# Changes to a minibinder against a Micrarchaeota cytidylate kinase family protein

A phenylalanine sits in a loop between a strand and a helix of the target, offering an aromatic ring for a binder to pack against. The target is a cytidylate kinase family protein, or possibly one domain of it, from unclassified Candidatus Micrarchaeota. All structures and binding outcomes here come from calculation, and none is measured.

Target sequence: MIVAISGQSGCGNTTVTGILEEKHGFNRINFTFRDLAKEKETTLEDVVAKAASNPAMDLELDRRLLELVAKEKGDAVIGTRMAIWLDSQKVCNRLGVLQQKLPKIDLKVWLYAPLEVRAARNAIAKPGETPSFTKKRDEDDRKRYKTLYGVDVLEHDFVDLTVNVAKFDAESVAAIIAAAAKRIQK

Starting binder: MSKEEFEEMIKLLKKYDGFRYFKTDDHLKIYVDGSEIDIKFSRDISYEIMLDILKILEKYLKKK

Predicted starting complex, target first:
């Protein structure tokens, strides 16, 4: 069983996927610049600096993520910005991955909240973050994924489940997702 | 059976303040305290999934 969860910045994807891993028996699949730095035996700062001048570094993260997904044999959750699109023809073609060699992503989830809520959550992590910064990040993300993959991240009507996370706690959101996943698996 | 259980759970949940729902041919939208859960009907979404989600929401509503 593979669950893909995406959402805009500040929607709690990391918290929800962490609870799915800790309490619901999912293996959380991710690959980050921190992982790449460890693999290359260098600092996170070095990798991030190189990524600023090399947009192909973002493609490498998603390619490595797909490699981990292709090897998965148990229950797993993917909580990245691109998670719900990873098995799409557009993304697979761009990454040079055969779509038919990927396991099925069994449940696709979109998490959202009002801009003000997302900005407030981001400001806890980075004091000084305003709704304008969060909005700019949303716009920049949309442009970036359109450029990298031809994917418009505002087009997510294909997902099985959408959750407004403004007032639900992360435990309830994780429980909802886990319940849906268990029924599909049977 | 699961459709009947779903409808009975909906009747129970309607007694709570802050619970609303809309069901169309393509979607079930549930509102709890202004938050939304939108379930899109597909071959992989069923009354059993909807019922399990409603049971989780009942537990949430009881704790208010």
């Amino acid at each position: 069983m593979i669950v893909a969860i995406s959402g805009q910045s500040g929607c709690g994807n990391t918290t929800v996927t962490g609870i799915l891993e800790e309490k619901h028996g999912f293996n959380r699949i991710n690959f980050t610049f921190r992982d790449l730095a460890k693999e290359k035996e260098t600092t996170l700062e070095d990798v991030v600096a190189k990524a600023a001048s090399n947009p192909a570094m973002d493609l490498e993260l998603d390619r490595r993520l797909l490699e981990l997904v292709a090897k998965e044999k148990g229950d797993a959750v993917i909580g990245t910005r691109m998670a719900i699109w990873l098995d799409s023809q557009k993304v697979c073609n761009r990454l040079g991955v055969l779509q038919q060699k990927l396991p099925k992503i069994d449940l696709k989830v979109w998490l959202y909240a009002p801009l003000e809520v997302r900005a407030a959550r981001n400001a806890i992590a980075k004091p000084g973050e305003t709704p304008s910064f969060t909005k700019k990040r949303d716009e920049d993300d949309r442009k970036r994924y359109k450029t990298l993959y031809g994917v418009d991240v505002l087009e997510h009507d294909f997902v099985d489940l959408t959750v407004n996370v403004a007032k639900f706690d992360a435990e309830s959101v994780a429980a909802i997702i886990a319940a849906a996943a268990k029924r599909i698996q049977k | 059976m699961s459709k009947e259980e779903f409808e009975e759970m909906i009747k129970l949940l309607k007694k709570y303040d802050g619970f609303r729902y809309f069901k169309t041919d393509d979607h079930l939208k549930i509102y709890v305290d202004g938050s939304e859960i939108d379930i899109k009907f597909s071959r992989d979404i069923s009354y059993e999934i909807m019922l399990d989600i409603l049971k989780i929401l009942e537990k949430y509503l009881k704790k208010k």

The binder has 64 residues, so any higher residue number belongs to the target. Initially, binder Ile37, Leu57 and Tyr60 meet that phenylalanine, Phe168. Ile53 and Ile56 lie against Ile176, while Glu48, Ile49 and Asp52 contact Arg183. Each round modifies the working design, the best so far, and is compared with it.

## Round 1: E36R and D52Y

These changes greatly reduce predicted binding. Glu36, in the binder's third strand, originally grazes target Asn164, and Asp52, in its second helix, forms a salt bridge with Arg183. The variant cannot be placed reliably on the target. Removing two negative charges and adding a positive one may be costly near an arginine, but the changes cannot be judged separately.

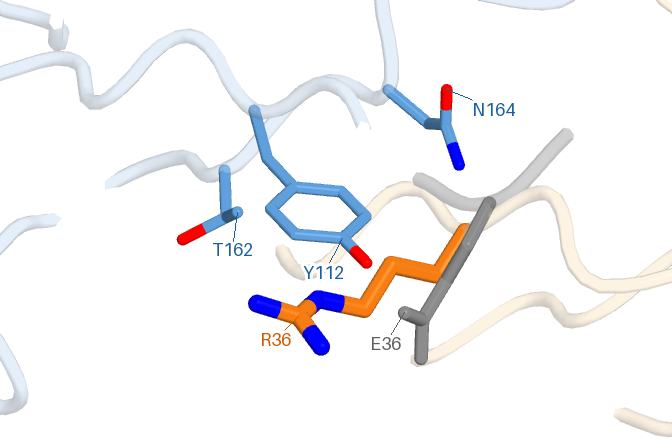
E36R near target Tyr112, Thr162 and Asn164, with the old side chain gray, the new one orange and target residues blue. Here and below, any dashes link polar atoms that lie close in one sampled model; some don't hold up in repeat predictions, and the text doesn't count them.

## Round 2: L57M

With methionine at this second-helix position, the binder is more likely to bind, by the model. Leu57 contacts Phe168, whereas Met57 also reaches Ile176, probably because its longer, flexible side chain can span both hydrophobic groups. Ile37 gains Ile176 too. Glu48 leaves Arg183, Asp52 switches its salt bridge to Lys182, and Ile49 picks up that lysine. L57M enters the working design.

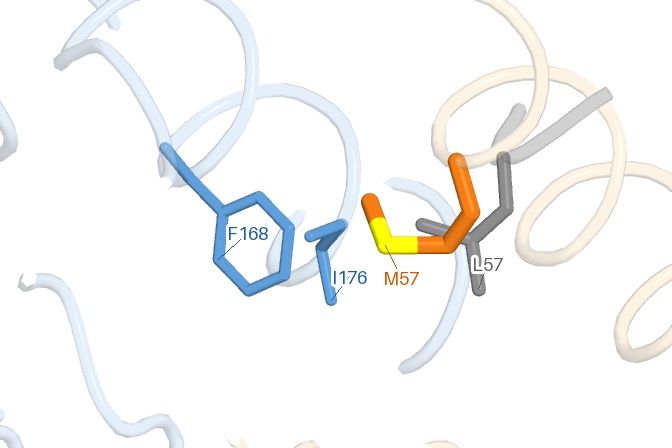
L57M with target Phe168 and Ile176.

## Round 3: E8K, D38K and F41V

The calculation strongly favors this combination. Lys38 keeps the third strand's backbone hydrogen bond with target Thr162 and adds packing against it. Positions 8, in the first helix, and 41, in a loop, make no lasting target contact before or after.

Binder Arg43 gains a salt bridge with Asp160 and a hydrogen bond to the Asp106 backbone, and Ile45 reaches Ile184. The Ile37–Ile176 and Lys182 contacts disappear. A more positive binder may suit this acidic patch, although no single change can be credited. All three are carried forward.

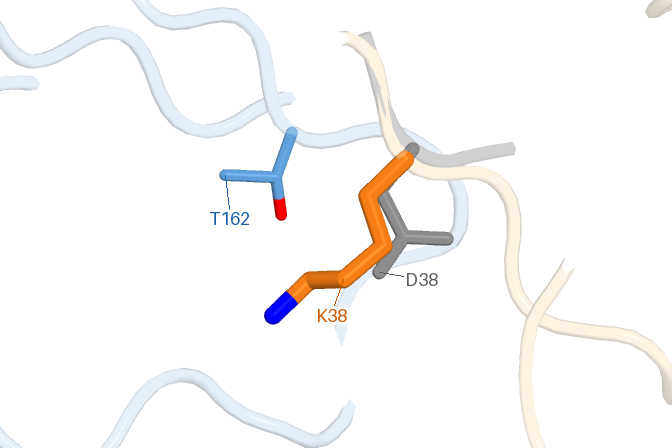
D38K beside target Thr162.

## Round 4: V32I and E36A

This pair is predicted to destabilize the complex substantially. Ile32, in the second strand, retains valine's contact with target Phe168 and adds a backbone hydrogen bond to Lys167. Ala36 keeps its backbone pairing with Asn164 and touches Phe168, but lacks glutamate's hydrogen bond to Tyr112. Ser35 also loses its Lys167 contacts. These losses may outweigh the gains, which include a Lys38–Asp157 salt bridge.

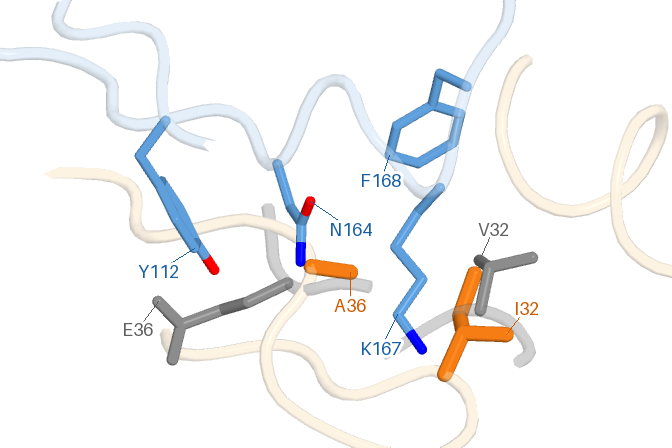
E36A and V32I with target Tyr112, Asn164, Lys167 and Phe168.

## Round 5: G34A, I49A and Y60F

The model finds this variant far less likely to bind. Ile49, in the second helix, covers target Ala180, Arg183 and Ile184, while alanine reaches only Arg183. Phe60, further along, packs against Lys167, Phe168 and Ser172 but lacks the hydroxyl for tyrosine's hydrogen bond to the Lys167 backbone. Loop position 34 loses a marginal contact with Asn164. Either the smaller side chain at 49 or the missing hydroxyl could contribute.

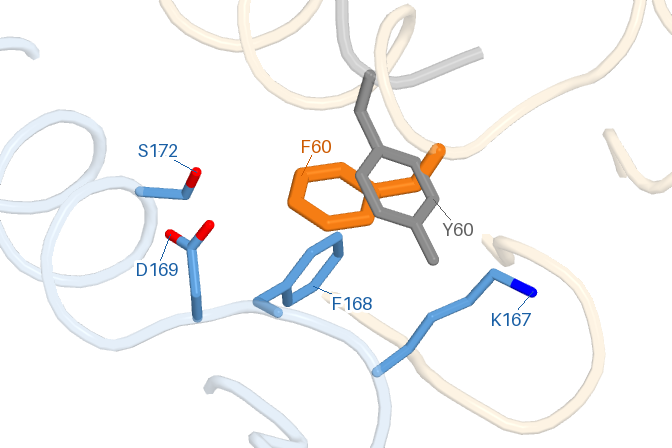
Y60F with target Lys167, Phe168, Asp169 and Ser172.

## Round 6: S35Y and K38F

Predicted binding falls sharply with these two aromatic residues in the third strand. Ser35 fits against target Asn164, Lys167 and Phe168, whereas Tyr35 makes no persistent contact. Phe38 still touches Thr162 but loses the backbone hydrogen bond, and Glu36 loses its bonds to Tyr112 and Asn164. The bulky rings appear to disrupt strand pairing.

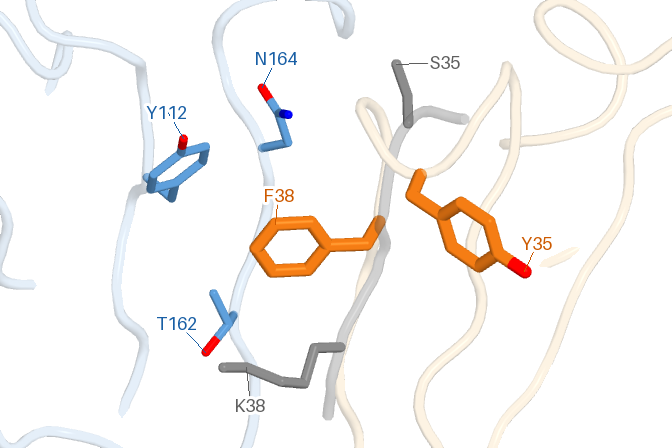
S35Y and K38F near target Tyr112, Thr162 and Asn164, with the old binder laid onto the new pose.

## Round 7: K40A

This loop change is strongly disfavored by the calculation. Alanine preserves the backbone hydrogen bond with target Asp160 but loses lysine's packing against it, and the Glu36–Tyr112 bond also disappears. Removing a positive charge beside an aspartate may matter in this setting, although no salt bridge is lost.

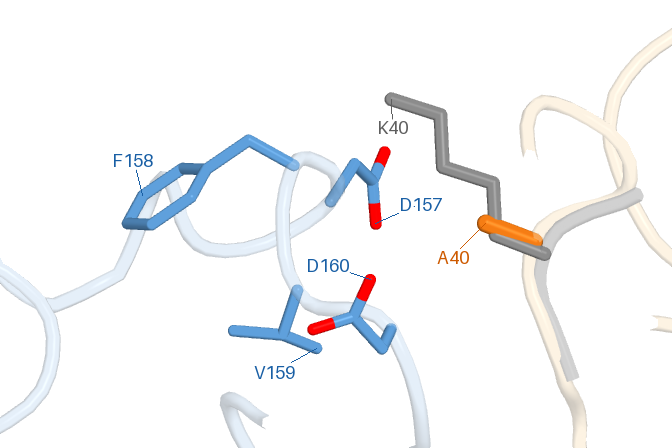
K40A beside target Asp157, Phe158, Val159 and Asp160.

## Round 8: S2P and I56V

Together these changes make the binder much less likely to bind, by the model. Position 2 stays off the interface, and Val56, in the second helix, touches target Ala175 and Ile176 as isoleucine does. The Lys40–Asp160 and Ile45–Arg183 packing is lost. Valine, one carbon smaller, may fit more loosely, but the contacts do not clearly explain so large an effect.

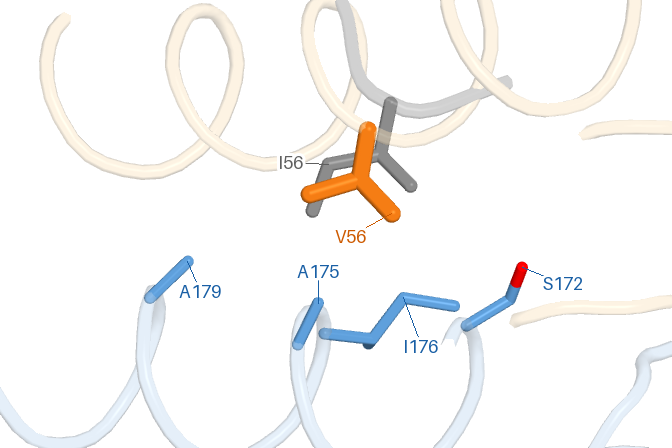
I56V with target Ser172, Ala175, Ile176 and Ala179.

## Round 9: E36N and E48T

Predicted binding is greatly reduced. In the working design, Glu36 bonds to target Tyr112 and Asn164, while Glu48, in the second helix, packs and forms a salt bridge with Arg183. The variant yields no trustworthy arrangement, so its contacts are unknown. Asparagine may be too short to reach Tyr112, and threonine generally suits helices poorly.

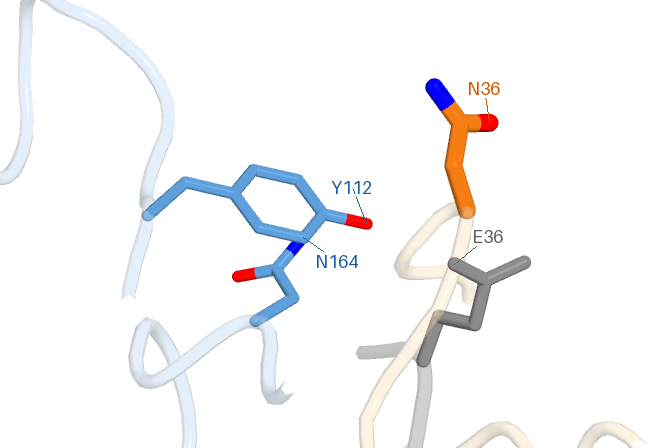
E36N near target Tyr112 and Asn164, with the variant laid onto the earlier design's pose.

## Round 10: S35D, I39L and Y60F

The calculation disfavors this set by a wide margin. Asp35 gains a hydrogen bond to target Asn164 but gives up serine's contact with Phe168. Positions 35 and 60 both lose hydrogen bonds to the Lys167 backbone. Leu39, in the third strand, retains packing on Leu161. The Glu36–Tyr112 and Met57–Ile176 contacts also vanish, and new ones around Asp157, Phe158 and Asp160 apparently cannot compensate.

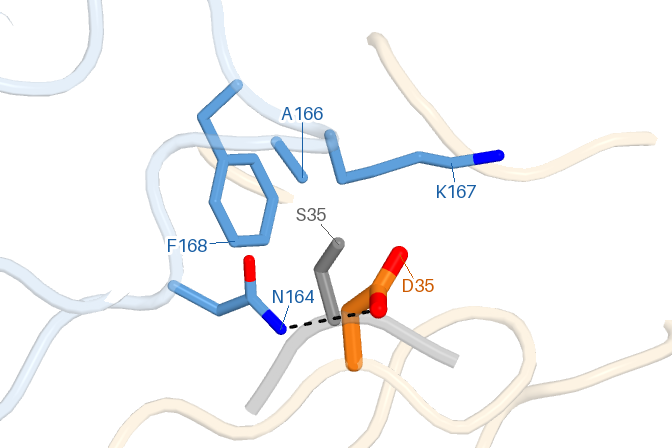
S35D with target Asn164, Ala166, Lys167 and Phe168.

## Round 11: R43Q and I49V

These second-helix changes are predicted to destabilize the complex markedly. Arg43, though close to the like-charged target Lys104, engages Asp106, Asp160 and Ile184; neutral Gln43 keeps none of these contacts. Val49 retains Ala180 and Arg183 but falls short of Ile184. Lost charge pairing and thinner packing are both plausible causes.

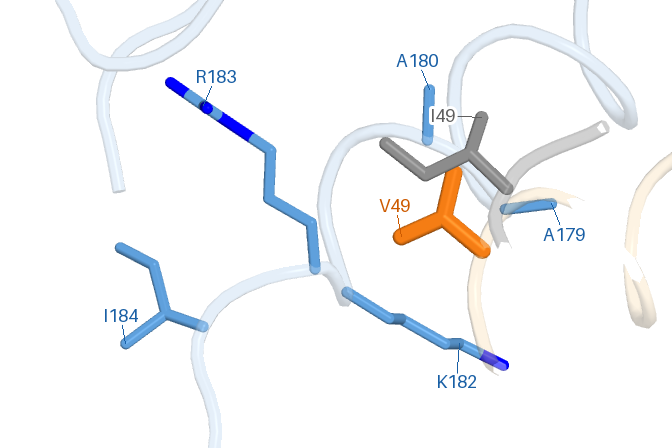
I49V with target Ala179, Ala180, Lys182, Arg183 and Ile184.

## Round 12: G18N

With asparagine in this binder loop, predicted binding is much reduced. Neither residue makes sustained target contact, and only Ile39's packing on Leu161 is lost, which hardly explains the result. The loop may depend on glycine's backbone freedom.

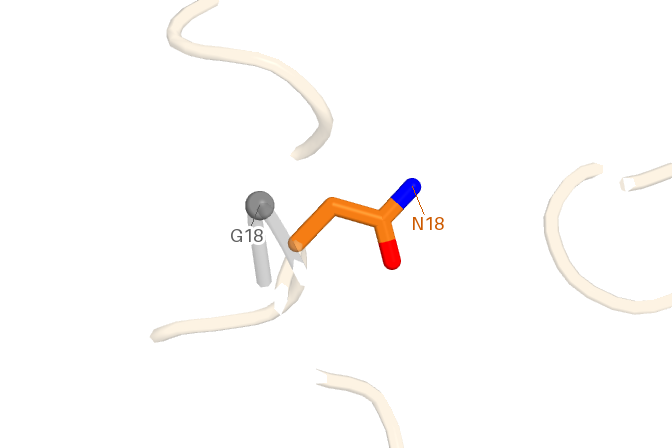
G18N, with no target residue close enough to be drawn.

## Round 13: Y60V

The model rates this variant far less likely to bind. Val60 touches target Phe168 but cannot supply tyrosine's hydrogen bond to the Lys167 backbone. Binder residues 37, 38 and 39 also lose packing along the target strand. Together with both Y60F variants, this suggests that position 60 benefits from tyrosine's reach and hydroxyl.

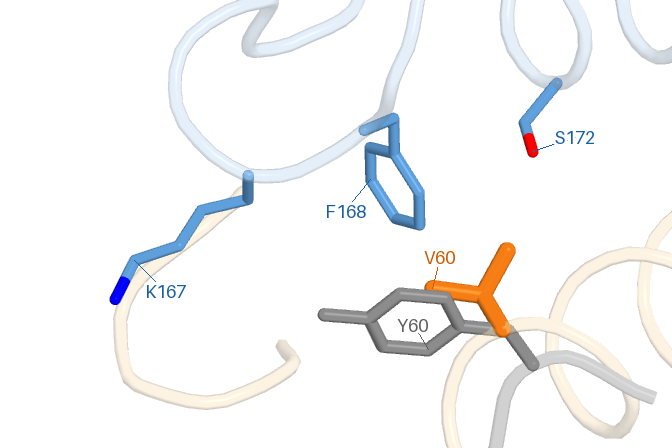
Y60V with target Lys167, Phe168 and Ser172.

## Round 14: K40A and E48L

Predicted binding is improved by this pair. Ala40 keeps both the backbone bond and the packing with target Asp160. Leu48 gives up glutamate's salt bridge but still lies against Arg183, plausibly along its aliphatic stem. The second helix adds Asp52–Ala179 and Met57–Ser172 packing and a Lys59–Asp169 salt bridge, while the Ser35–Lys167 and Ile39–Leu161 contacts are lost.

Because K40A alone is disfavored, the gain appears to come from E48L, at least in this background. Both changes join the working design.

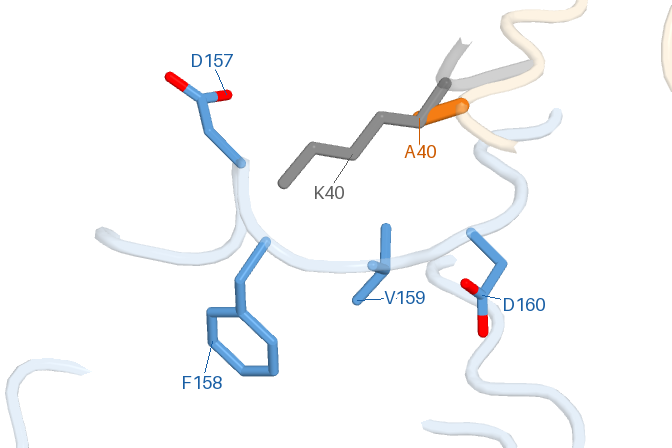
K40A with target Asp157, Phe158, Val159 and Asp160.

## Round 15: M1G and F22E

These changes are heavily disfavored by the calculation. Neither the binder's first residue nor position 22, in its first strand, holds a target contact before or after. Elsewhere, the Glu36–Tyr112, Ile37–Val163 and Asp52–Ala179 contacts disappear, while Lys38 gains Asp157 and Tyr60 gains Ser172. Replacing an aromatic residue with a charge may disturb the binder's fold, but the cause is uncertain.

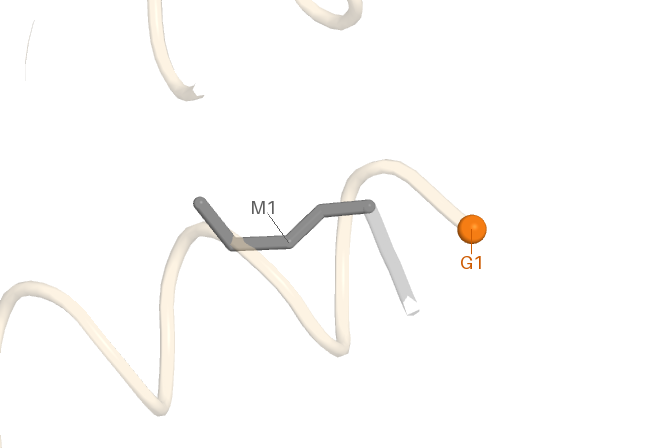
M1G, with the old binder laid onto the new pose and no target residue close enough to be drawn.

## The resulting design

The best design is that of round 14, carrying E8K, D38K, K40A, F41V, E48L and L57M. Its modelled interface is confident, and it is predicted to be far more likely to bind than the starting binder.

Final binder: MSKEEFEKMIKLLKKYDGFRYFKTDDHLKIYVDGSEIKIAVSRDISYLIMLDILKIMEKYLKKK

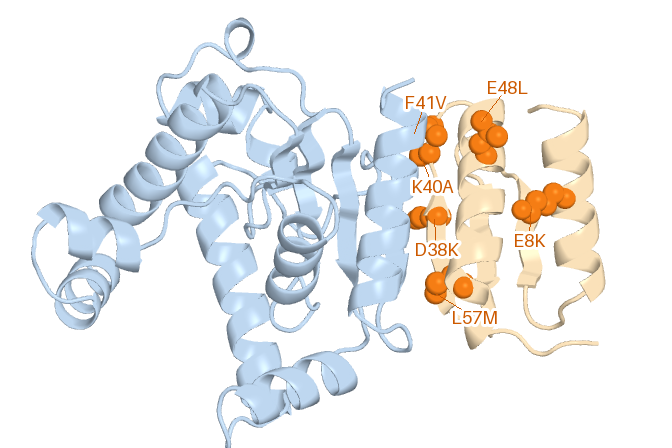
The whole final complex, with the target pale blue, the binder pale orange and side chains that differ from the start as orange spheres.

## What this target wants

The predictions favor a binder that pairs a strand with the target's backbone and lays a helix along the target's helix. Binder positions 36, 38 and 40 make backbone hydrogen bonds with Asn164, Thr162 and Asp160. The favored strand has a small serine at 35, glutamate at 36 to reach Tyr112, and lysine at 38.

Target Phe168 and Ile176 call for hydrophobic partners: Val32 and Ile37 on the former, Ile53 and Ile56 on the latter, and Met57 on both. Tyr60 adds ring packing and hydrogen bonds, finally to Asp169, which also pairs with Lys59. Target Arg183 suits a mixed environment, with Ile45, Leu48 and Ile49 packing against it and Asp52 supplying the opposite charge.

The calculations argue against shortening Lys40 on its own or replacing Tyr60 or Gly18. Less directly, since these were changed in combination, they discourage bulky rings at 35 and 38, smaller side chains at 49 and 56, and loss of Glu36 or Arg43.